The target is 3-hydroxyacyl-CoA dehydrogenase type-2 from Colletotrichum, possibly a single domain of it: MKIEGRTFIVTGGASGIGRGCVNMVILNGGNAAVIDTNSDLGASAATELGTSMKFLHCDINITQSVTNAIKAAVDWAKEAGKPIGGIITAAGIGHSCVARKLNLLDAERVPCSYEHIETVLNVNLRGTLDPIRQLLPHLASVSPEGRDGERVL

The starting binder is an antibody Fv: VH: EVKLVESGGGLVQPGGSLRLACATSGFTFSNYGMSWVRQPPGKALEWLGFIRNKENSYTTEYSASVKGRFTISRDNSQSSLYLQMNTLRAEDSATYYCARMALFLIGVINYWGQGTLVTVSA VL: DIVMTQSPSSLAVSAGEKVTMNCKSSQSLDDNFYFVMTLAWYQQKPGQSPKLLIYWGKMRASGVPDRFTGSGSGTDFALTISSVQAEDLAVYYCKQSRDLFTFGGGTKLEIK

The predicted pose of the binder on its target:
Amino acid sequence: MKIEGRTFIVTGGASGIGRGCVNMVILNGGNAAVIDTNSDLGASAATELGTSMKFLHCDINITQSVTNAIKAAVDWAKEAGKPIGGIITAAGIGHSCVARKLNLLDAERVPCSYEHIETVLNVNLRGTLDPIRQLLPHLASVSPEGRDGERVL
Amino acid sequence: EVKLVESGGGLVQPGGSLRLACATSGFTFSNYGMSWVRQPPGKALEWLGFIRNKENSYTTEYSASVKGRFTISRDNSQSSLYLQMNTLRAEDSATYYCARMALFLIGVINYWGQGTLVTVSA
Amino acid sequence: DIVMTQSPSSLAVSAGEKVTMNCKSSQSLDDNFYFVMTLAWYQQKPGQSPKLLIYWGKMRASGVPDRFTGSGSGTDFALTISSVQAEDLAVYYCKQSRDLFTFGGGTKLEIK
């Protein structure tokens, strides 16, 4: 996987394993488009990471928010002259919002509600698939050179 | 603009106590870990301890040289950091710096106050 | 406790000369969770507070001139100034952040 000269989209990149991925991208000469929900953290980080990182606020549960963030990341990659090299989907309950919420029985030993189950599925599964789904059309419009195996999902 | 302003330094007798304060502005204080670092006149920098950010439950760590005598605390509603120094000794004489730890630049101190002088002398 | 040893303790050079100062840790400073070297360099000019120069072993902080280069890995690190300027008069400290924080003893750079 080539990192130098490329932009990587990292969902959940503000903390945990996602932040480790961001560090690796930057250390290897790439740019990181960090997609996360914590706007205060993002604003605070902007002055630390300079032009190698862009923070893009996104509520992973809201498709329009994902659409806007993916478009902004692609536009930033064009402006920086560092084409999209891949997407790293590190967002999920298993890091910052994992939960106690993926508990099929609650503390009173009754089955979790369908609403609780759906909340966990929406965050982990849809929150992984939707950013990828939204990125794919943008990759398809890139030159054949860009399609030839230097991108990672 | 990030600002860190230490206060509370001065002359104190051995065995005495002193409380330093660091007033902060220009950033969301609770998002950042904070350190205290001292420097005796003409000597090297010495890290004393830090207090973690909100995400890490504001826990503290101390160097062996001050553990048990010094206590770091923060008042997030006043955006202020404190150092309580007890059982002071002559070797605690130094300039004391308030320092902000970076959020994304792991392991980095990227902002420093001007320092406040503490002199422990009979 | 990780011990940080800097050498030399002081040196003096003419403006325009290349200098290299060293920092050695008692344990590896690799971080396998964040994938960085947990080593930073700080510059302290006379009468001033310290200022970050290099983070993660080799990355220049914002506003730091190209003449400053960090290198090394594991336990052995170096700071190189390719063409020393008069304003580089300072004490240079390395600091580990692998296990809490520890500063080295410093290297004092003087300009002849």
């Amino acid at each position: 996987m080539k990192i130098e000269g490329r932009t990587f989209i990292v969902t959940g990149g503000a903390s945990g394993i996602g932040r480790g991925c961001v560090n690796m991208v930057i250390l290897n000469g790439g740019n990181a488009a960090v997609i996360d929900t914590n706007s205060d953290l993002g604003a605070s980080a902007a002055t630390e990471l300079g032009t190698s990182m862009k923070f893009l606020h996104c509520d992973i549960n809201i498709t329009q928010s994902v659409t806007n963030a993916i478009k902004a990341a692609v536009d930033w990659a064009k402006e920086a002259g560092k084409p999209i090299g891949g997407i790293i989907t590190a967002a999920g309950i298993g890091h910052s919002c994992v939960a106690r919420k993926l508990n099929l029985l609650d503390a009173e030993r009754v089955p979790c509600s369908y609403e609780h189950i759906e909340t966990v599925l929406n965050v982990n599964l849809r929150g992984t698939l939707d950013p990828i789904r939204q990125l794919l059309p943008h990759l398809a419009s890139v030159s054949p050179e860009g399609r030839d195996g230097e991108r990672v999902l | 603009e990030v600002k860190l302003v230490e206060s509370g330094g001065g002359l104190v007798q051995p065995g005495g106590s002193l409380r330093l304060a660091c007033a902060t502005s220009g950033f969301t204080f609770s998002n950042y870990g904070m350190s205290w670092v001292r420097q005796p006149p003409g000597k090297a920098l010495e890290w004393l301890g830090f207090i973690r950010n909100k995400e890490n439950s504001y826990t503290t760590e101390y160097s062996a040289s001050v553990k048990g005598r010094f206590t770091i605390s923060r008042d997030n509603s006043q955006s202020s950091l404190y150092l309580q120094m007890n059982t002071l000794r002559a070797e605690d004489s130094a300039t004391y710096y308030c320092a902000r730890m970076a959020l994304f630049l792991i392991g980095v101190i990227n902002y420093w106050g001007q320092g406040t002088l503490v002199t422990v002398s009979a | 406790d990780i011990v940080m040893t800097q050498s030399p303790s002081s040196l003096a050079v003419s403006a325009g000369e290349k200098v290299t100062m060293n920092c050695k840790s008692s344990q590896s400073l690799d971080d396998n969770f964040y994938f960085v070297m947990t080593l930073a360099w700080y510059q302290q000019k006379p009468g001033q507070s310290p200022k970050l120069l290099i983070y993660w072993g080799k990355m220049r902080a914002s506003g730091v001139p190209d003449r400053f280069t960090g290198s090394g890995s594991g336990t052995d690190f170096a700071l190189t100034i390719s063409s020393v300027q008069a304003e580089d008069l300072a004490v240079y400290y390395c600091k580990q952040s692998r296990d809490l924080f520890t500063f080295g003893g410093g290297t004092k750079l003087e300009i002849k």

The site is mostly helical. Target G16 through L27 mainly faces the light chain, while target D40 through L49 mainly faces the heavy chain, especially CDR-H3. Numbering is sequential along each chain, not by an antibody scheme. All structures and outcomes are computed predictions, untested by experiment. Each candidate is built on and compared with the reference, the best design so far.

## Candidate 1

Heavy-chain F104→Y alters a ring lying against target A14, R19, L41, A45 and L49. Predicted binding versus the reference is stronger, and the substitution is kept. The new hydroxyl hydrogen-bonds to target N23 and the R19 backbone, probably satisfying the polar edge of a hydrophobic patch.

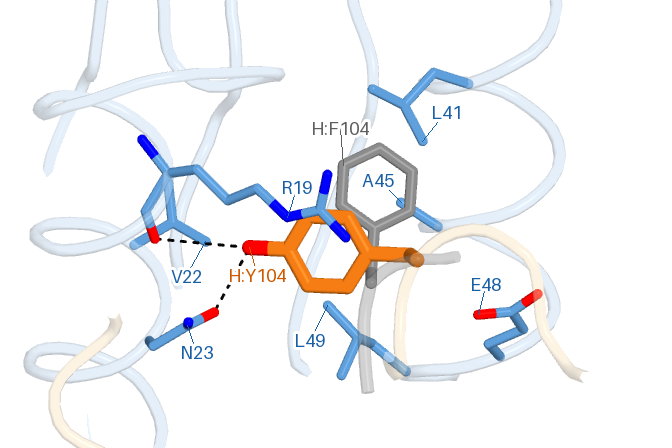
Heavy-chain F104→Y near target R19, N23 and L49, with the old side chain gray, the new orange and the target's residues blue. Here and below, any dashes link polar atoms that lie close in one sampled model; only those that persist from model to model count as bonds in the text.

## Candidate 2

Heavy-chain L105→Y + light-chain Y34→E replaces residues touching target E48 and target R19 and N23, respectively. This variant is likely to bind far less avidly than the reference. No reliable pose emerges, so contacts cannot explain the loss.

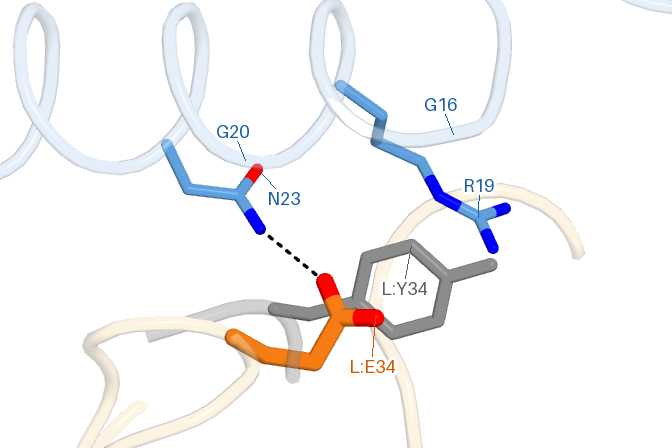
Light-chain Y34→E near target R19 and N23.

## Candidate 3

In heavy-chain L103→A + light-chain G57→A, the leucine rests on target L41 and S44 and bonds through its backbone to R19 and E48; the glycine has no steady contact. Modelling places the pair far above the reference, and both are kept. Heavy-chain A103 retains only the E48 bond, and light-chain A57 stays off the target. Reduced crowding or a stiffer CDR-L2 could be responsible.

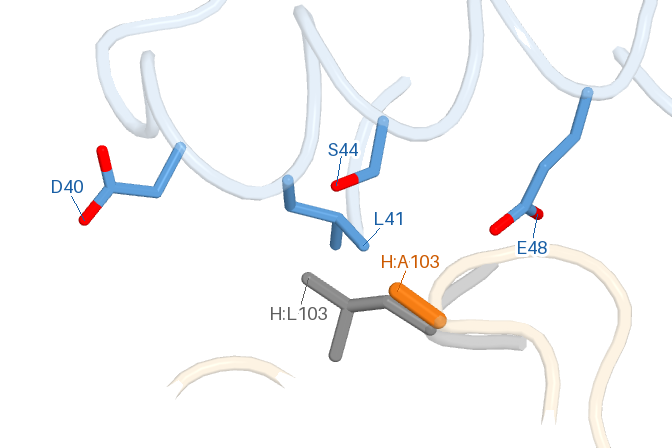
Heavy-chain L103→A beside target L41, S44 and E48.

## Candidate 4

Light-chain Y55→N removes a framework ring resting on target L49. With it, the binder is predicted to hold less tightly than the reference. The asparagine makes no lasting contact, and light-chain K58 and M59 leave target L27, the methionine moving to L49. A small polar side chain probably covers leucine poorly.

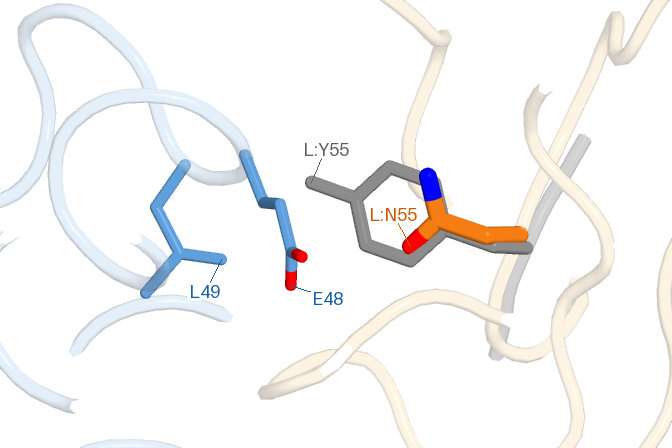
Light-chain Y55→N beside target E48 and L49.

## Candidate 5

Heavy-chain L105→I changes a residue that touches target E48 and bonds to it through the backbone. Predicted binding versus the reference is about equivalent, so leucine stays. Isoleucine preserves both interactions and reaches target L49, suggesting that a similar aliphatic shape fits.

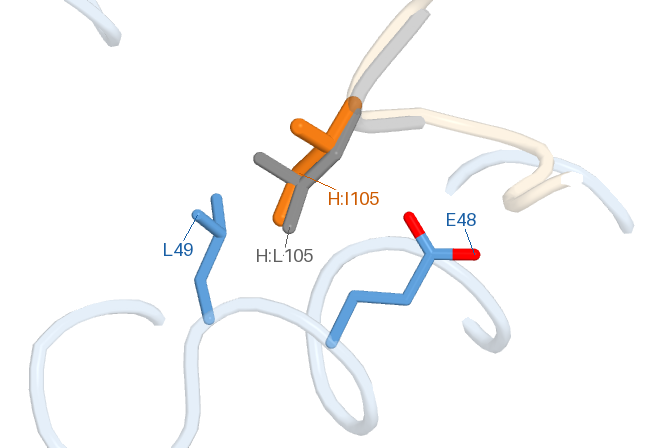
Heavy-chain L105→I beside target E48 and L49.

## Candidate 6

Heavy-chain A103→P + L105→F alters two residues whose backbones bond to target E48. The variant is expected to bind far less avidly than the reference. The pose shifts: proline meets target L41 and A45, and phenylalanine reaches as far as T51 and M53. Heavy-chain R100 gains a salt bridge to E48, but both backbone bonds vanish, as does the bond from heavy-chain Y104 to target N23. Proline's missing amide hydrogen or the ring's bulk may displace the loop.

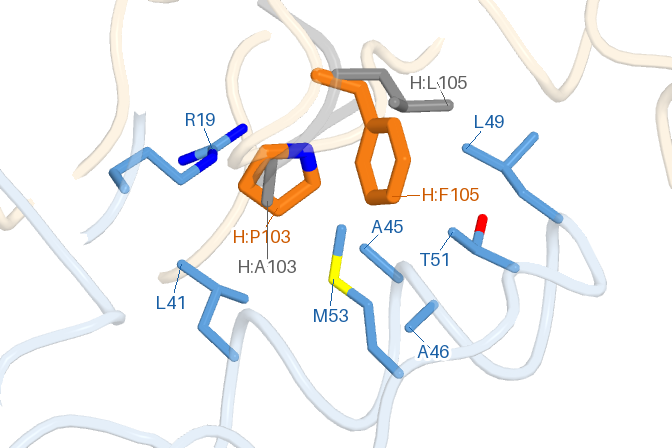
Heavy-chain A103→P + L105→F near target L41, A45, L49 and M53.

## Candidate 7

Light-chain N32→L changes a CDR-L1 residue without a steady target partner. Modelling places it about level with the reference, and it is not kept. Leucine finds no partner either, which probably explains the indifference.

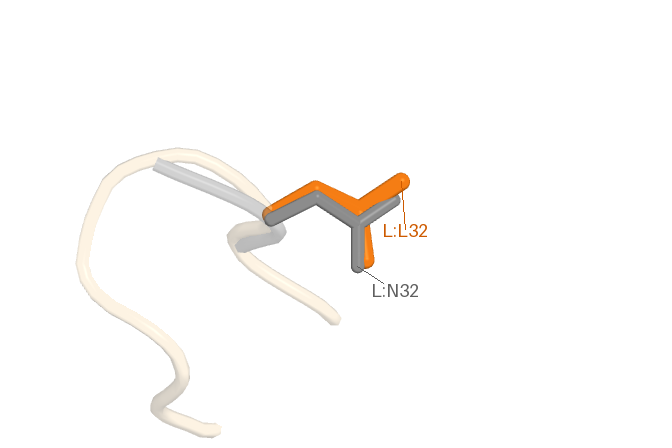
Light-chain N32→L, with no target residue close enough to draw.

## Candidate 8

In heavy-chain I106→L + Y111→L, the isoleucine leans on target R19 and the tyrosine has no steady contact. With both, the binder is predicted to hold more tightly, and it becomes the reference. Heavy-chain L106 only grazes R19 and L111 stays off the target, while heavy-chain L105 trades its bond to target E48 for packing against L49. These small changes do not clearly explain the gain.

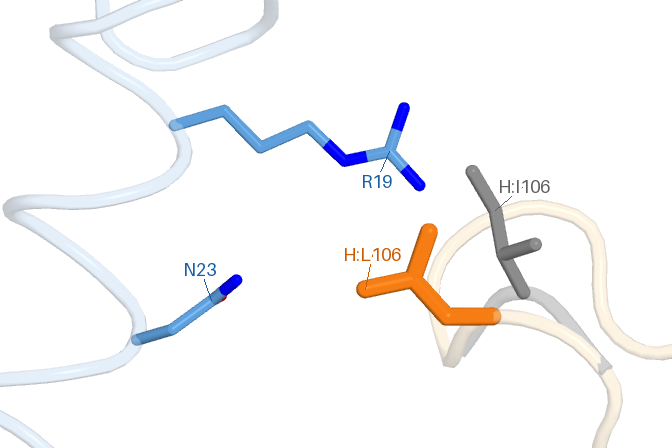
Heavy-chain I106→L beside target R19 and N23.

## Candidate 9

Heavy-chain L106→Y + light-chain Y34→R replaces two neighbours of target R19, the first grazing it and the second packed against it. Predicted binding versus the reference is far weaker. The new tyrosine still only grazes R19. The arginine keeps the backbone bond to target N23 but loses the R19 packing, plausibly through charge repulsion.

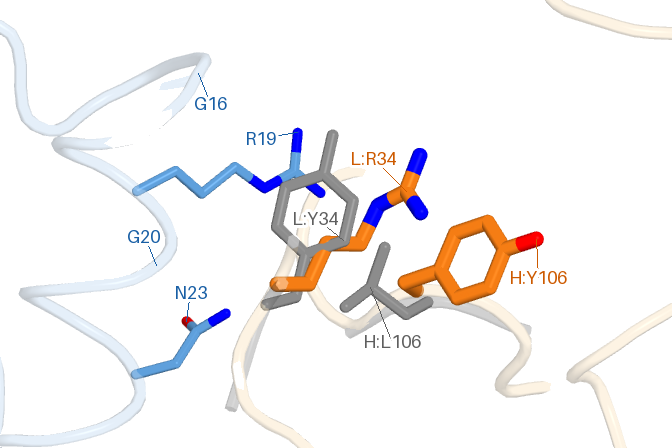
Heavy-chain L106→Y + light-chain Y34→R near target R19 and N23.

## Candidate 10

Heavy-chain Y32→N + light-chain F33→Q replaces a hydrogen-bond partner of target S44 and a ring covering target G16. This variant is likely to bind about as well as the reference, which stands. Both amides only skim the target, suggesting that the original contacts are dispensable.

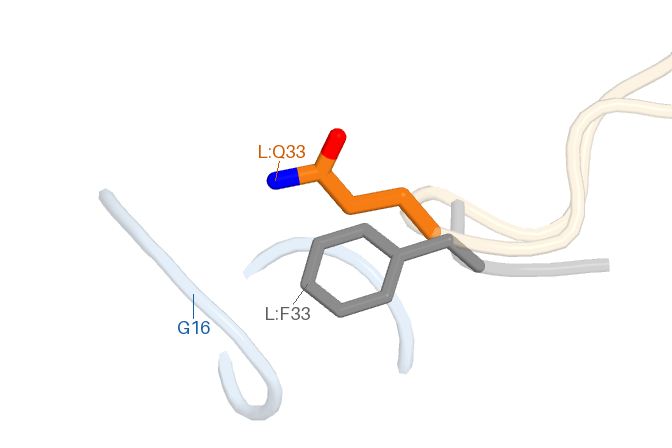
Light-chain F33→Q beside target G16.

## Candidate 11

In heavy-chain A103→Y + light-chain M59→V, the alanine's backbone bonds to target E48 and the methionine covers target L27. Modelling places the pair far below the reference. Tyrosine adds contacts with target D40, L41 and S44, but heavy-chain Y104 loses its hydroxyl bond to target R19, and valine scarcely reaches L27. Bulk at one site or lost reach at the other may be the cause.

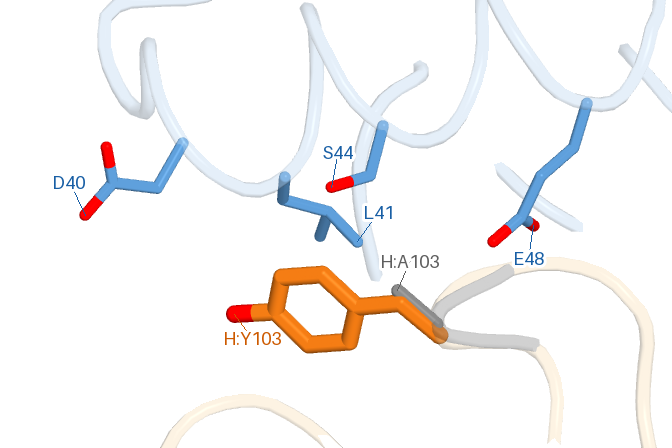
Heavy-chain A103→Y near target D40, L41 and S44.

## Candidate 12

Heavy-chain Y32→W replaces the side chain bonded to target S44. With it, the binder is predicted to hold less tightly than the reference. Tryptophan only brushes target S44 and E48, the pose shifts, and heavy-chain Y104 leaves target L41. Since asparagine is tolerated here, bulk seems a likelier cause than the missing bond.

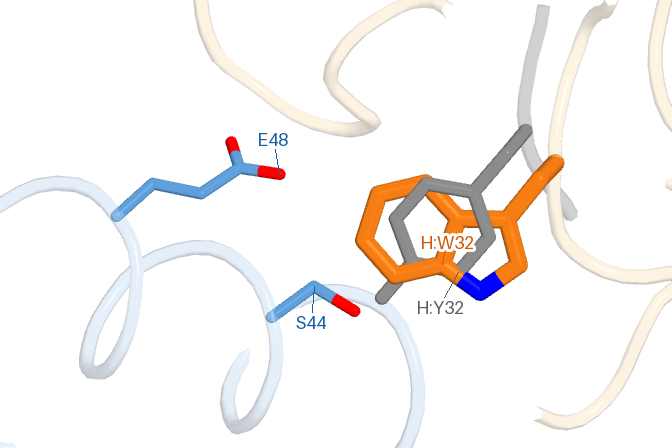
Heavy-chain Y32→W beside target S44 and E48.

## Candidate 13

Heavy-chain A103→S + L106→I changes a backbone partner of target E48 and a residue grazing target R19. Predicted binding versus the reference is weaker. Serine keeps the bond and isoleucine settles against R19, while light-chain F33 leaves target G16. The contacts offer no clear explanation.

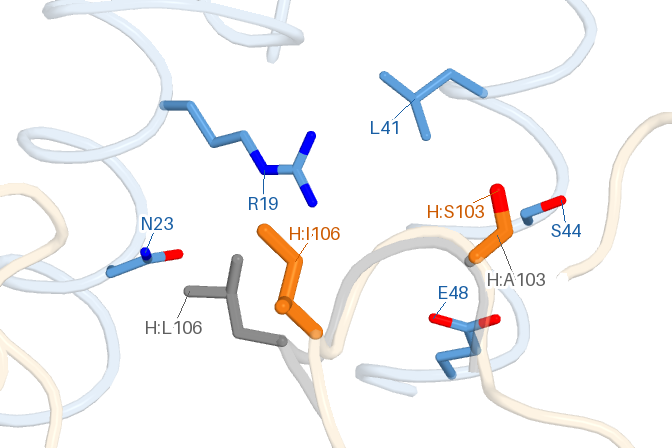
Heavy-chain A103→S + L106→I near target R19 and E48.

## Candidate 14

Heavy-chain A103→L + Y104→F restores two starting residues, at positions bonded to target E48 and, for the tyrosine, also R19 and N23. The variant is expected to bind far less avidly than the reference. Leucine again touches target L41 and S44, but phenylalanine cannot make the hydroxyl bonds. Their loss probably contributes, perhaps alongside crowding by leucine.

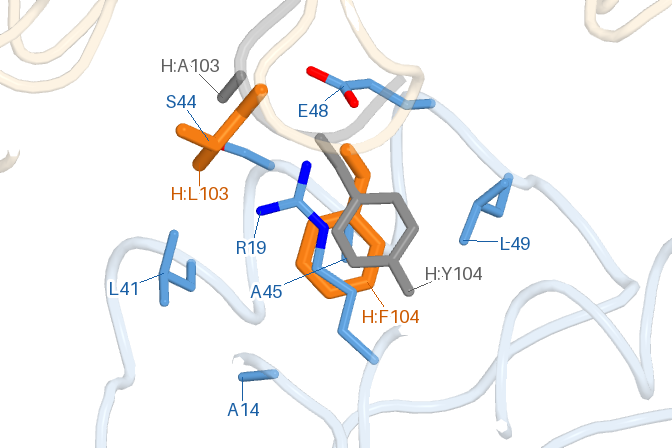
Heavy-chain A103→L + Y104→F near target R19, L41 and E48.

## Candidate 15

Heavy-chain Y32→T + light-chain Y34→W replaces partners of target S44 and of target R19 and N23, respectively. Modelling places the pair far below the reference. Threonine loses touch with the target. Tryptophan retains the old contacts, but heavy-chain Y104 no longer packs against target N23, nor light-chain F33 against G16. The larger ring may disturb its neighbours, though neither substitution is tested alone.

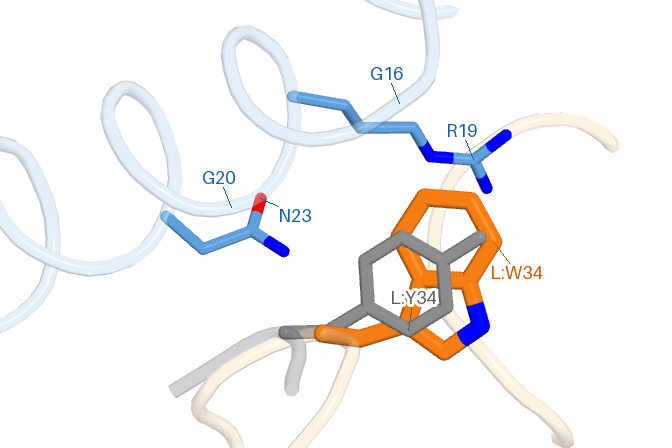
Light-chain Y34→W near target G16, R19 and N23.

## Candidate 16

Heavy-chain Y104→F + L106→I removes the hydroxyl bonded to target R19 and N23 and reshapes the residue grazing R19. With both, the binder is predicted to hold far less tightly than the reference. Phenylalanine reaches target V22 and isoleucine meets R19, but light-chain Y55 and W56 leave target L49. The missing hydroxyl is again a plausible contributor.

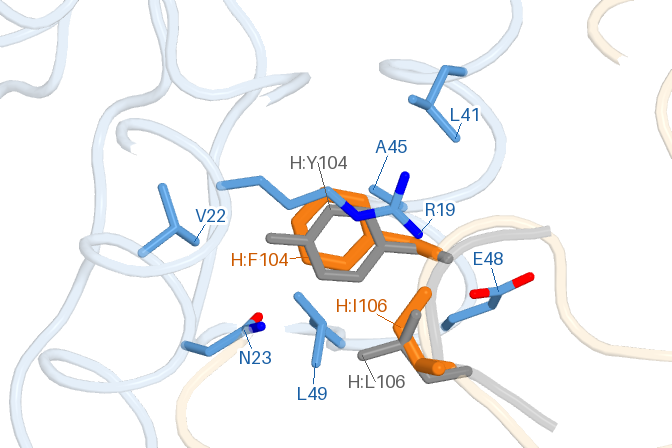
Heavy-chain Y104→F + L106→I near target R19, V22 and N23.

## Candidate 17

Heavy-chain A102→L + L105→H changes an alanine skimming target E48 and a leucine lying against E48 and L49. Predicted binding versus the reference is far weaker. There is no dependable pose, so crowding and lost hydrophobic contact remain guesses.

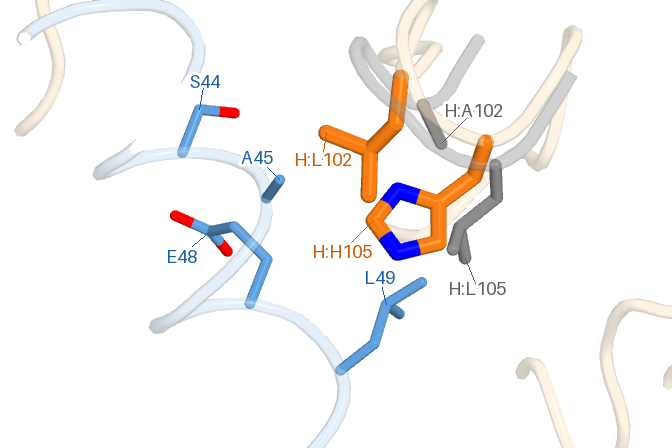
Heavy-chain A102→L + L105→H near target E48 and L49.

## What the target wants

The best design is candidate 8, carrying heavy-chain L103→A + F104→Y + I106→L + Y111→L and light-chain G57→A: VH: EVKLVESGGGLVQPGGSLRLACATSGFTFSNYGMSWVRQPPGKALEWLGFIRNKENSYTTEYSASVKGRFTISRDNSQSSLYLQMNTLRAEDSATYYCARMAAYLLGVINLWGQGTLVTVSA VL: DIVMTQSPSSLAVSAGEKVTMNCKSSQSLDDNFYFVMTLAWYQQKPGQSPKLLIYWAKMRASGVPDRFTGSGSGTDFALTISSVQAEDLAVYYCKQSRDLFTFGGGTKLEIK

It is predicted to bind far better than the start, with moderate confidence in the interface.

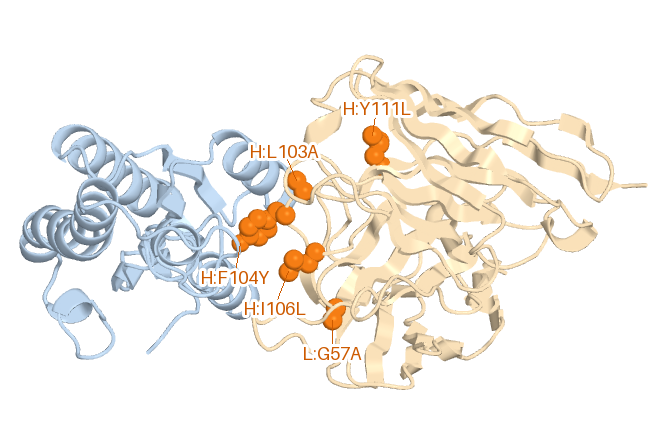
The final complex, with the target pale blue, the binder pale orange and the substituted side chains as orange spheres.

The predictions most clearly favor tyrosine at heavy-chain 104, its ring against target L41, A45 and L49 and its hydroxyl bonded to R19 and N23. Around it they favor a small alanine at heavy-chain 103, with its backbone bonded to target E48, leucine or isoleucine at 105, and tentatively leucine at 106.

On the light chain, they favor Y55 over target L49 and, from paired substitutions only, Y34 beside target R19. Light-chain F35, V36, W56, K58 and M59 cover the target helix from G20 to L27, although none is varied alone. Light-chain 32 and 33 appear tolerant.

The predictions disfavor tryptophan at heavy-chain 32 and asparagine at light-chain 55. With less certain attribution, they also disfavor bulk or proline at heavy-chain 103, rings at heavy-chain 105, and charge or tryptophan at light-chain 34. Extra contacts seem a poor trade when they disturb heavy-chain Y104.